A lysine on a strand of YjcQ, a protein from Veillonellaceae, meets a designed nanobody in two ways: its backbone pairs with one binding loop, and a proline from another loop rests against it. Every structure and binding outcome here is a computed prediction, with no measured affinity behind it.

The target sequence is: MAKDDYHVIVYYLLSYLYYCLKHGIRPESKYLSLAEYPVKINEEYLAFIYTELLRKGFIAGVICGTVSVLGKGAVPVIKSYENTQITADGIEYLEHNGTMAKVWKAIQESGGLMLQLINAFQ

The starting nanobody is: EVQLVESGGGVVQPGGSLRLSCAASGFTISIYIMYWYRQAAGIERELIATIFGSGGTDYVDSVKGRFTISRDNSENTMYLQMNSLRAEDTGLYYCARPGTPDSPDDYWGQGTLVTVSS

Predicted structure:
């Protein structure tokens, strides 16, 4: 799976947030924003992913919205990462969903920077 | 409380440069998307530059290549480097942070005046 695949990014975010929850650690914006991610992620795509995770009830706290850009209209953005956390439904999805299991297996098989990053959240 | 304080405005000749600063307090600047706006006399405020939580940036066409938004997370401060200034860049420059559901209005600084004239 590509590092910019929707399910791979979802797996990364839920894994990080669950790790933070388990250890009583406040999530850091550098991980939430994917600043430390192995490849650059388009900002509108990341806003779409966060909006979907909110809509599905897998995360809470992050603030998404739009900004008006002359000539483009309303552009989706992530306004704030403050208080971002995983929900119980998000934990269930991470732990028991077949696609999440496939993503984890693919990361283990490919190794590299992605595996190093995910292992830091264990 | 959230506060934003702009500085660095002044009078400069066409072709000149200025660097604006936006000192933030009451929140961590890297957690929020941050903006620079400008307002010329008689015109609505215009979004000109954005810095995302990731550190990525975006610009409107009229300033692309001339202005650079950046931040220093250790100083909790955002910057706008303005090069190759033109008379049309004259105006009041604001930094902004979006509101939250609990406080829905955006946060603005007082503005800093930039005048480009010969």
């Amino acid at each position: 799976m590509a590092k910019d695949d929707y399910h791979v990014i979802v797996y990364y975010l839920l894994s990080y947030l669950y790790y933070c929850l388990k250890h009583g650690i406040r999530p850091e914006s550098k991980y939430l924003s994917l600043a430390e991610y192995p490849v650059k992620i388009n900002e509108e795509y990341l806003a779409f992913i966060y909006t979907e995770l909110l809509r599905k009830g897998f995360i809470a706290g992050v603030i998404c919205g739009t900004v008006s850009v002359l000539g483009k209209g309303a552009v989706p953005v992530i306004k704030s990462y403050e208080n971002t956390q995983i929900t119980a439904d998000g934990i269930e999805y991470l732990e028991h969903n077949g696609t999440m299991a496939k993503v984890w297996k693919a990361i283990q098989e490919s190794g590299g920077l992605m595996l190093q990053l995910i292992n830091a959240f264990q | 409380e959230v506060q934003l304080v702009e500085s660095g405005g002044g009078v400069v000749q066409p072709g000149g440069s200025l660097r604006l600063s936006c000192a933030a307090s009451g929140f961590t600047i890297s957690i929020y998307i941050m903006y620079w706006y400008r307002q010329a006399a008689g015109i609505e405020r215009e979004l000109i530059a954005t810095i995302f939580g990731s550190g990525g940036t975006d610009y409107v066409d009229s300033v692309k290549g001339r202005f650079t938004i950046s931040r220093d997370n250790s100083e909790n401060t955002m910057y706008l480097q303005m090069n190759s200034l033109r008379a049309e860049d004259t105006g009041l420059y604001y930094c902004a942070r979006p509101g939250t559901p609990d406080s829905p209005d955006d946060y603005w600084g007082q503005g800093t005046l930039v005048t480009v004239s010969s």

Residues are numbered sequentially along each chain, not by an antibody scheme, and that lysine is Lys79. The nanobody's CDR1 loop runs alongside target residues 79 to 82, CDR2 meets target Ser33 and Glu43, and CDR3 reaches target Ile63 and Lys79. Each candidate adds one mutation to the running best, initially the starting design.

Ile33Glu, in CDR1, is predicted to bind far worse. The isoleucine lies against target Val77 and Lys79 and shares a backbone hydrogen bond with the lysine, whereas the glutamate version cannot be placed reliably. The cost of putting a charge beside the valine may outweigh any attraction to Lys79.

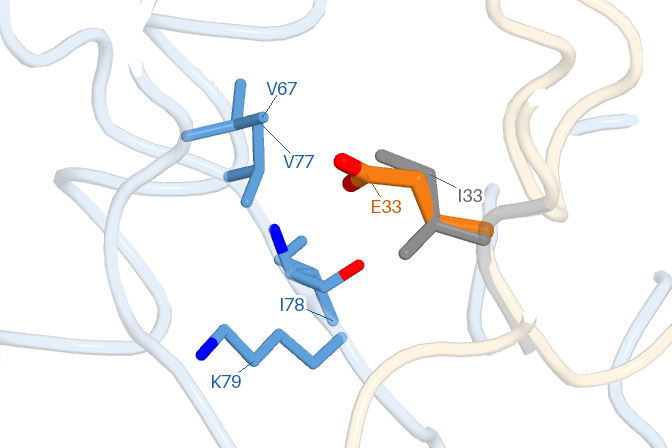
Ile33Glu is overlaid on the earlier pose near Val77 and Lys79, with the old side chain gray, the new one orange and target residues blue. Throughout, dashed lines are the polar contacts of just the one model drawn; some don't hold up in repeat predictions, and the text doesn't count them.

With Ser54Asn, in CDR2, the nanobody is a much poorer predicted binder. Serine touches target Ser33 and hydrogen-bonds to Glu43, but with asparagine no dependable binding arrangement emerges. Perhaps the larger amide cannot fit where the hydroxyl does.

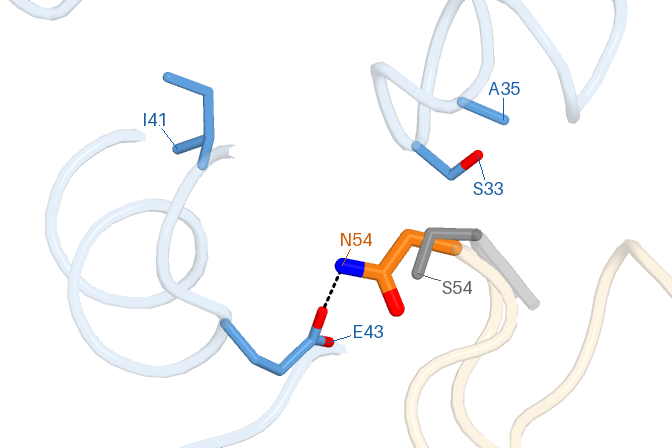
Ser54Asn is shown with target Ser33 and Glu43.

Ile31Phe, in CDR1, is predicted to bind better and becomes the running best. Phenylalanine keeps the contacts with target Tyr81 and Glu82, including the backbone hydrogen bond to Tyr81, and also reaches Ser29. Next door, binder Tyr32 settles against Glu82. The broad ring plausibly covers this patch more fully.

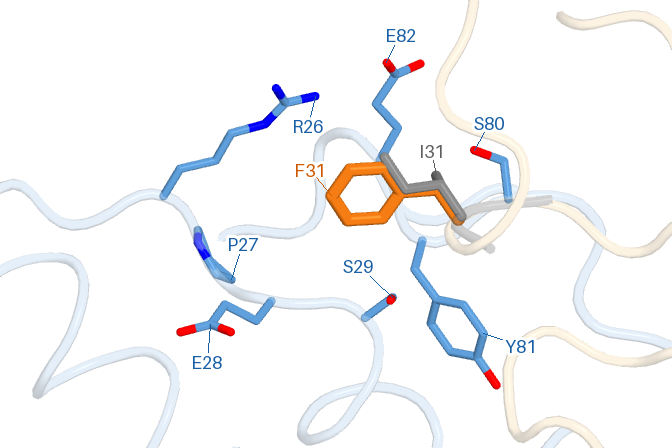
Ile31Phe appears among target Ser29, Tyr81 and Glu82.

Ile33Asp makes a far poorer predicted binder. Where isoleucine sits against target Val77 and Lys79, aspartate leaves the docking uncertain. As with glutamate, an acid seems ill suited to this partly nonpolar surface.

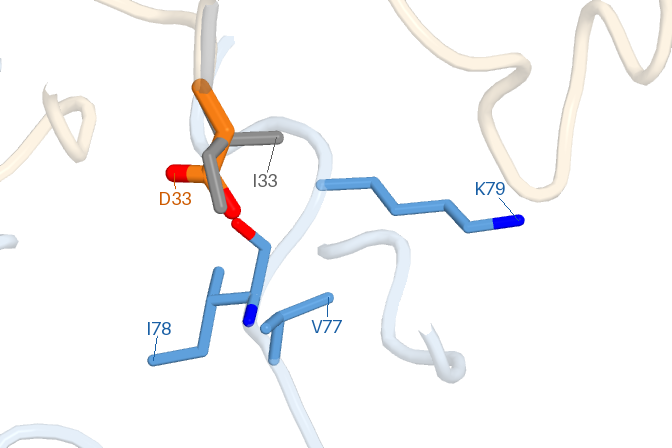
Ile33Asp is overlaid on the earlier pose beside target Val77, Ile78 and Lys79.

In CDR3, Pro98Leu is predicted to bind much worse. Proline rests on target Lys79, while leucine finds no lasting partner. Binder Ile33 loses its backbone bond to Lys79 and binder Tyr35 leaves target Val67. The nanobody's Phe52 shifts from target Glu43 to Val67 and Val77, and its Thr100 picks up Lys79. Such widespread change suggests that proline's rigid ring helps position the loops.

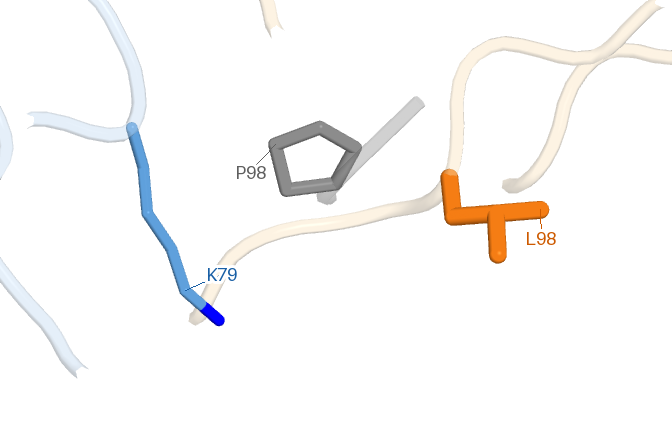
Pro98Leu is shown with target Lys79.

Pro98Glu is a poorer predicted binder than the running best. Glutamate keeps the contact with target Lys79 and adds a salt bridge, yet binder Ile33 again loses its backbone bond, and binder Tyr35 and Phe52 part from target Val67 and Glu43, respectively. The charge pair apparently cannot repay those losses.

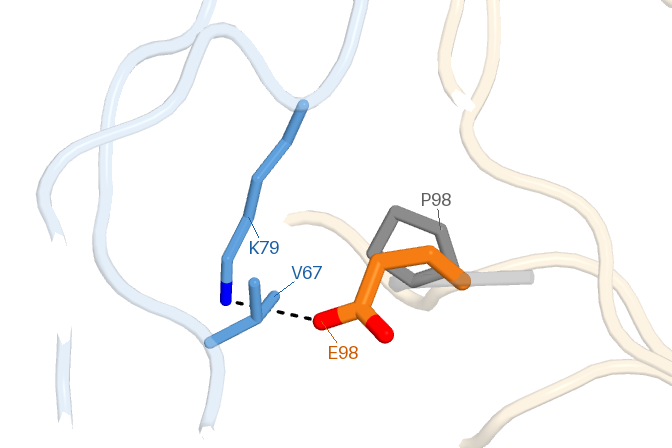
Pro98Glu appears with target Val67 and Lys79.

The CDR1 mutation Tyr32Thr is predicted to bind far worse. Tyrosine lies against target Ser80 and Glu82 and hydrogen-bonds to the latter, while threonine only grazes Lys79 and Ser80, probably for lack of reach. Binder Ser30 also loses its hydrogen bond to target Ser29. New contacts from binder Thr28 to target Glu82 and binder Phe31 to target Glu28 do not compensate.

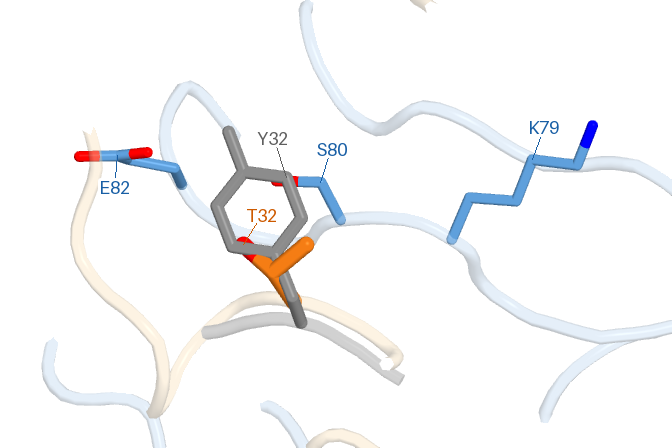
Tyr32Thr is drawn beside target Lys79, Ser80 and Glu82.

Ser30Leu, also in CDR1, yields a poorer predicted binder. Serine hydrogen-bonds to target Ser29, while leucine leans on that residue and bonds to it through the backbone. A small hydroxyl may suit this polar partner better than a bulky hydrocarbon.

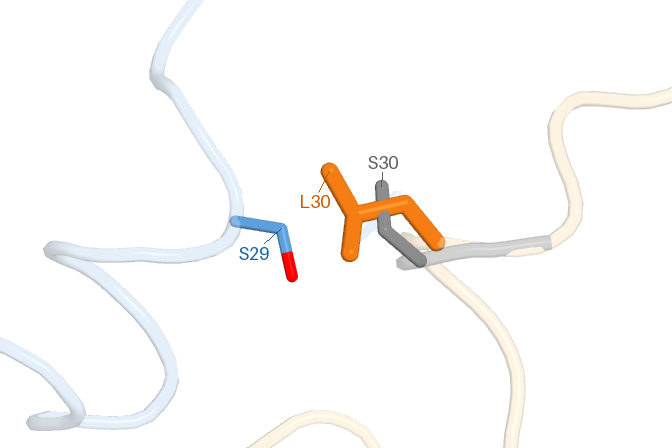
Ser30Leu is shown next to target Ser29.

The Ile33Tyr candidate is predicted to bind worse. Tyrosine retains isoleucine's contacts and extends to target Val67, but binder Tyr35 loses its own hold on that valine. The large ring may simply crowd out its neighbor.

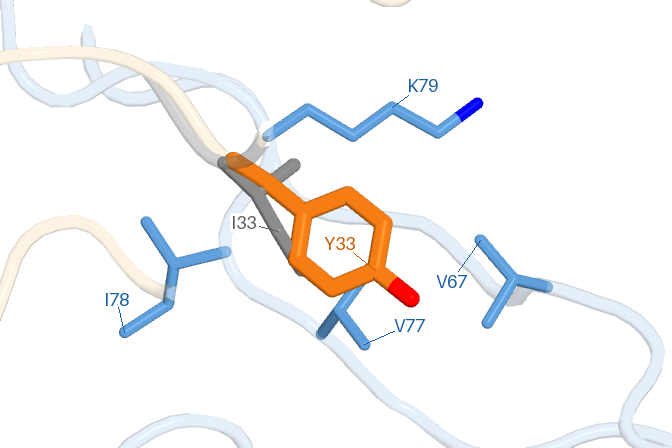
Ile33Tyr appears with target Val67, Val77 and Lys79.

Phe52His, in CDR2, is a better predicted binder and joins Ile31Phe in the running best. Both rings lie against target Glu43, so the contacts alone do not explain the gain. A smaller, polar ring may be a more comfortable neighbor for a carboxylate, although no new hydrogen bond appears.

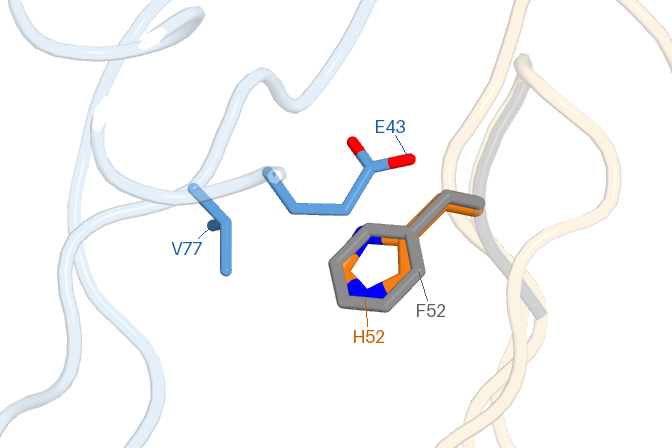
Phe52His is drawn with target Glu43 and Val77.

Pro98Glu, now in the presence of His52, is predicted to bind far worse. Proline's contact with target Lys79 gives way to a complex with no trustworthy arrangement. Offering the lysine an opposite charge from this position is thus unfavorable in both backgrounds.

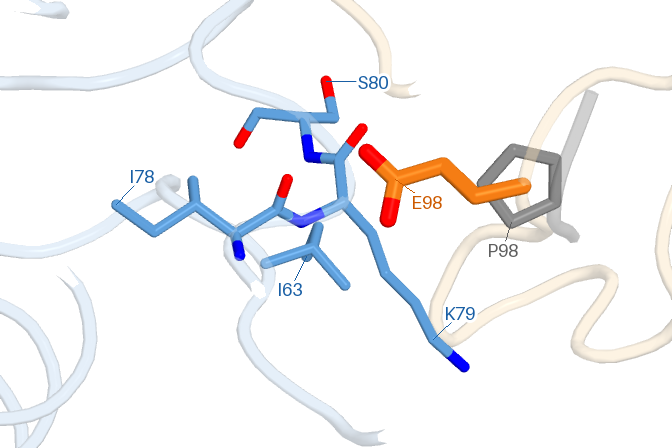
Pro98Glu is overlaid on the earlier pose near target Ile63 and Lys79.

Ile33Ala is predicted to bind about as well as the running best, which keeps its isoleucine. Alanine gives up the packing against target Val77 and Lys79 but preserves the backbone hydrogen bond to Lys79. This suggests that undisturbed backbone pairing matters more here than side-chain bulk.

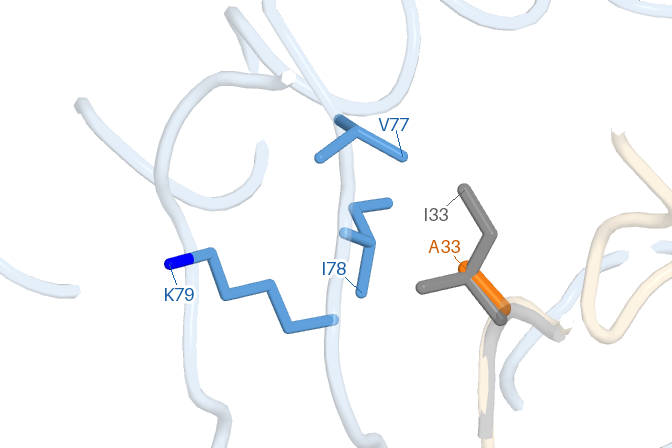
Ile33Ala is shown beside target Val77, Ile78 and Lys79.

Phe31Lys gives a poorer predicted binder. In the running best, phenylalanine touches target Arg26 as well as Ser29, Tyr81 and Glu82. Lysine keeps the backbone bond to Tyr81 and forms a salt bridge with Glu82, but it packs only against that glutamate and brings its positive charge close to Arg26. Binder Tyr32 also loses its hydrogen bond to Glu82. Repulsion and lost contacts probably both contribute.

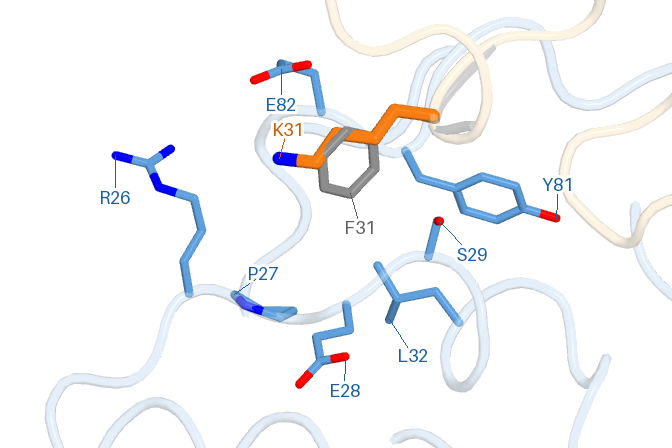
Phe31Lys appears among target Arg26, Tyr81 and Glu82.

With Ile33Met, the nanobody is predicted to bind worse. Methionine makes the same contacts with target Val77 and Lys79, backbone bond included, so these leave the decline unexplained. Its longer, more flexible chain might cost more to hold in place.

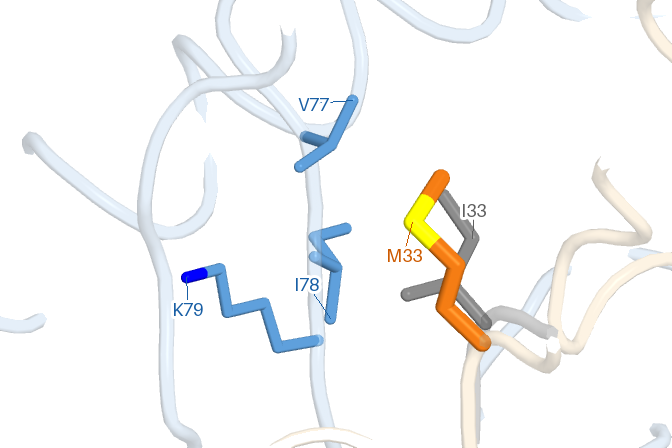
Ile33Met is drawn with target Val77, Ile78 and Lys79.

Ile33Pro is a much poorer predicted binder. Isoleucine's pairing with target Lys79 is replaced by no convincing fit at all. Proline lacks a backbone amide hydrogen and restricts the chain's shape, either of which could prevent pairing with the target strand.

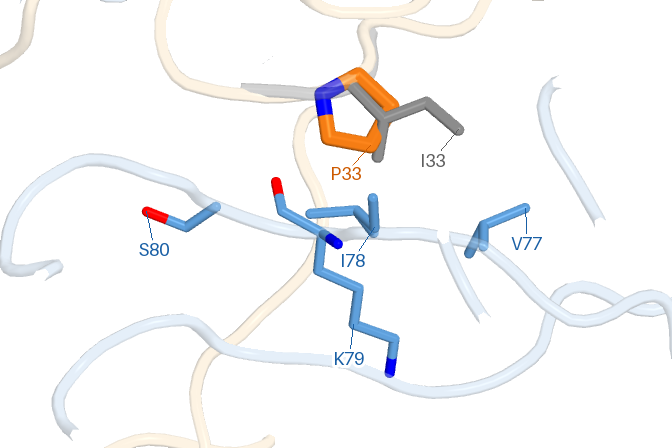
Ile33Pro is overlaid on the earlier pose alongside target Val77 through Ser80.

The Ile33Arg candidate is predicted to bind far worse. It has no well-defined position on the target, unlike the running best with its isoleucine against target Val77 and Lys79. Arginine combines bulk with a positive charge near the lysine, and both are plausible liabilities.

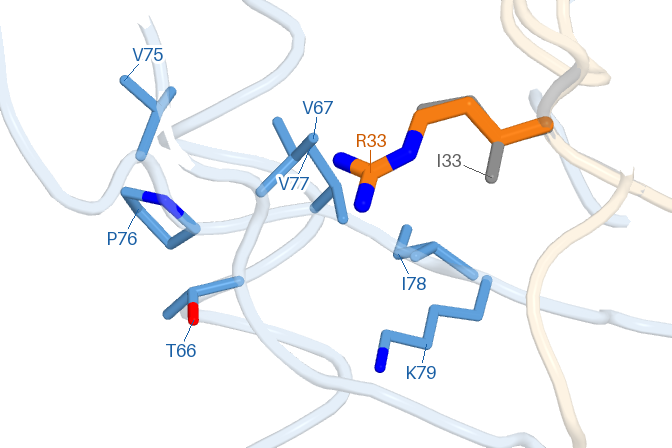
Ile33Arg is overlaid on the earlier pose near target Val67, Val77 and Lys79.

Phe31Leu leaves predicted binding essentially unchanged and is not carried forward. Leucine no longer touches target Arg26 but keeps Ser29, Tyr81, Glu82 and the backbone bond to Tyr81. Backbone hydrogen bonds from binder Ser30 and Gly53 to target Ser29 replace Ser30's earlier bond. An aromatic ring therefore seems optional here.

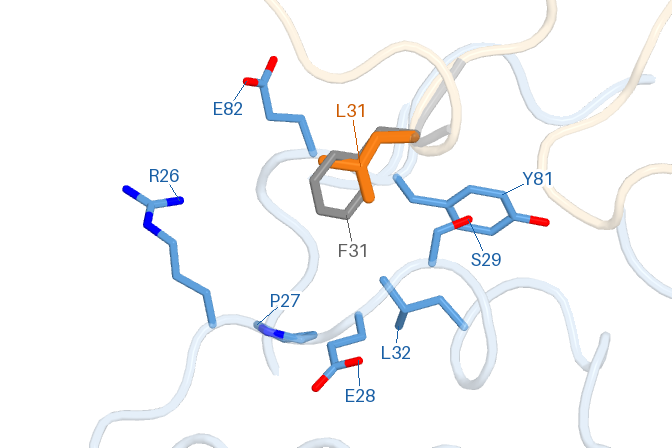
Phe31Leu is shown among target Arg26, Ser29, Tyr81 and Glu82.

The best design overall is Ile31Phe/Phe52His, which has a confidently modelled interface and is predicted to bind far better than the start.

Its sequence is: EVQLVESGGGVVQPGGSLRLSCAASGFTISFYIMYWYRQAAGIERELIATIHGSGGTDYVDSVKGRFTISRDNSENTMYLQMNSLRAEDTGLYYCARPGTPDSPDDYWGQGTLVTVSS

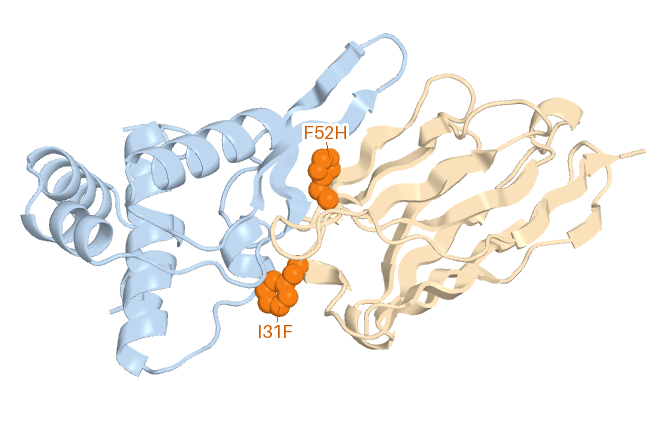
The whole complex shows the target in pale blue, the nanobody in pale orange and the Ile31Phe/Phe52His side chains as orange spheres.

Against YjcQ, the predictions favor a CDR1 whose backbone pairs with target Tyr81 and Lys79 through binder positions 31 and 33. Position 31 does best with a hydrophobic side chain that also reaches target Ser29, either phenylalanine or leucine. Position 33 prefers a compact, nonpolar residue that allows the pairing, either isoleucine or alanine. Between them, tyrosine at 32 supplies the reach and the hydroxyl to engage target Glu82.

Around that core, the predictions favor serines at binder positions 30 and 54 for hydrogen bonds to target Ser29 and Glu43, histidine over phenylalanine at 52, and proline at 98 against target Lys79. They disfavor charge of either sign, proline or longer side chains at 33, enlarging either serine, and shortening Tyr32. They also warn against chasing salt bridges: lysine at 31 and glutamate at 98 can each form one, yet both give up existing contacts and are poorer predicted binders.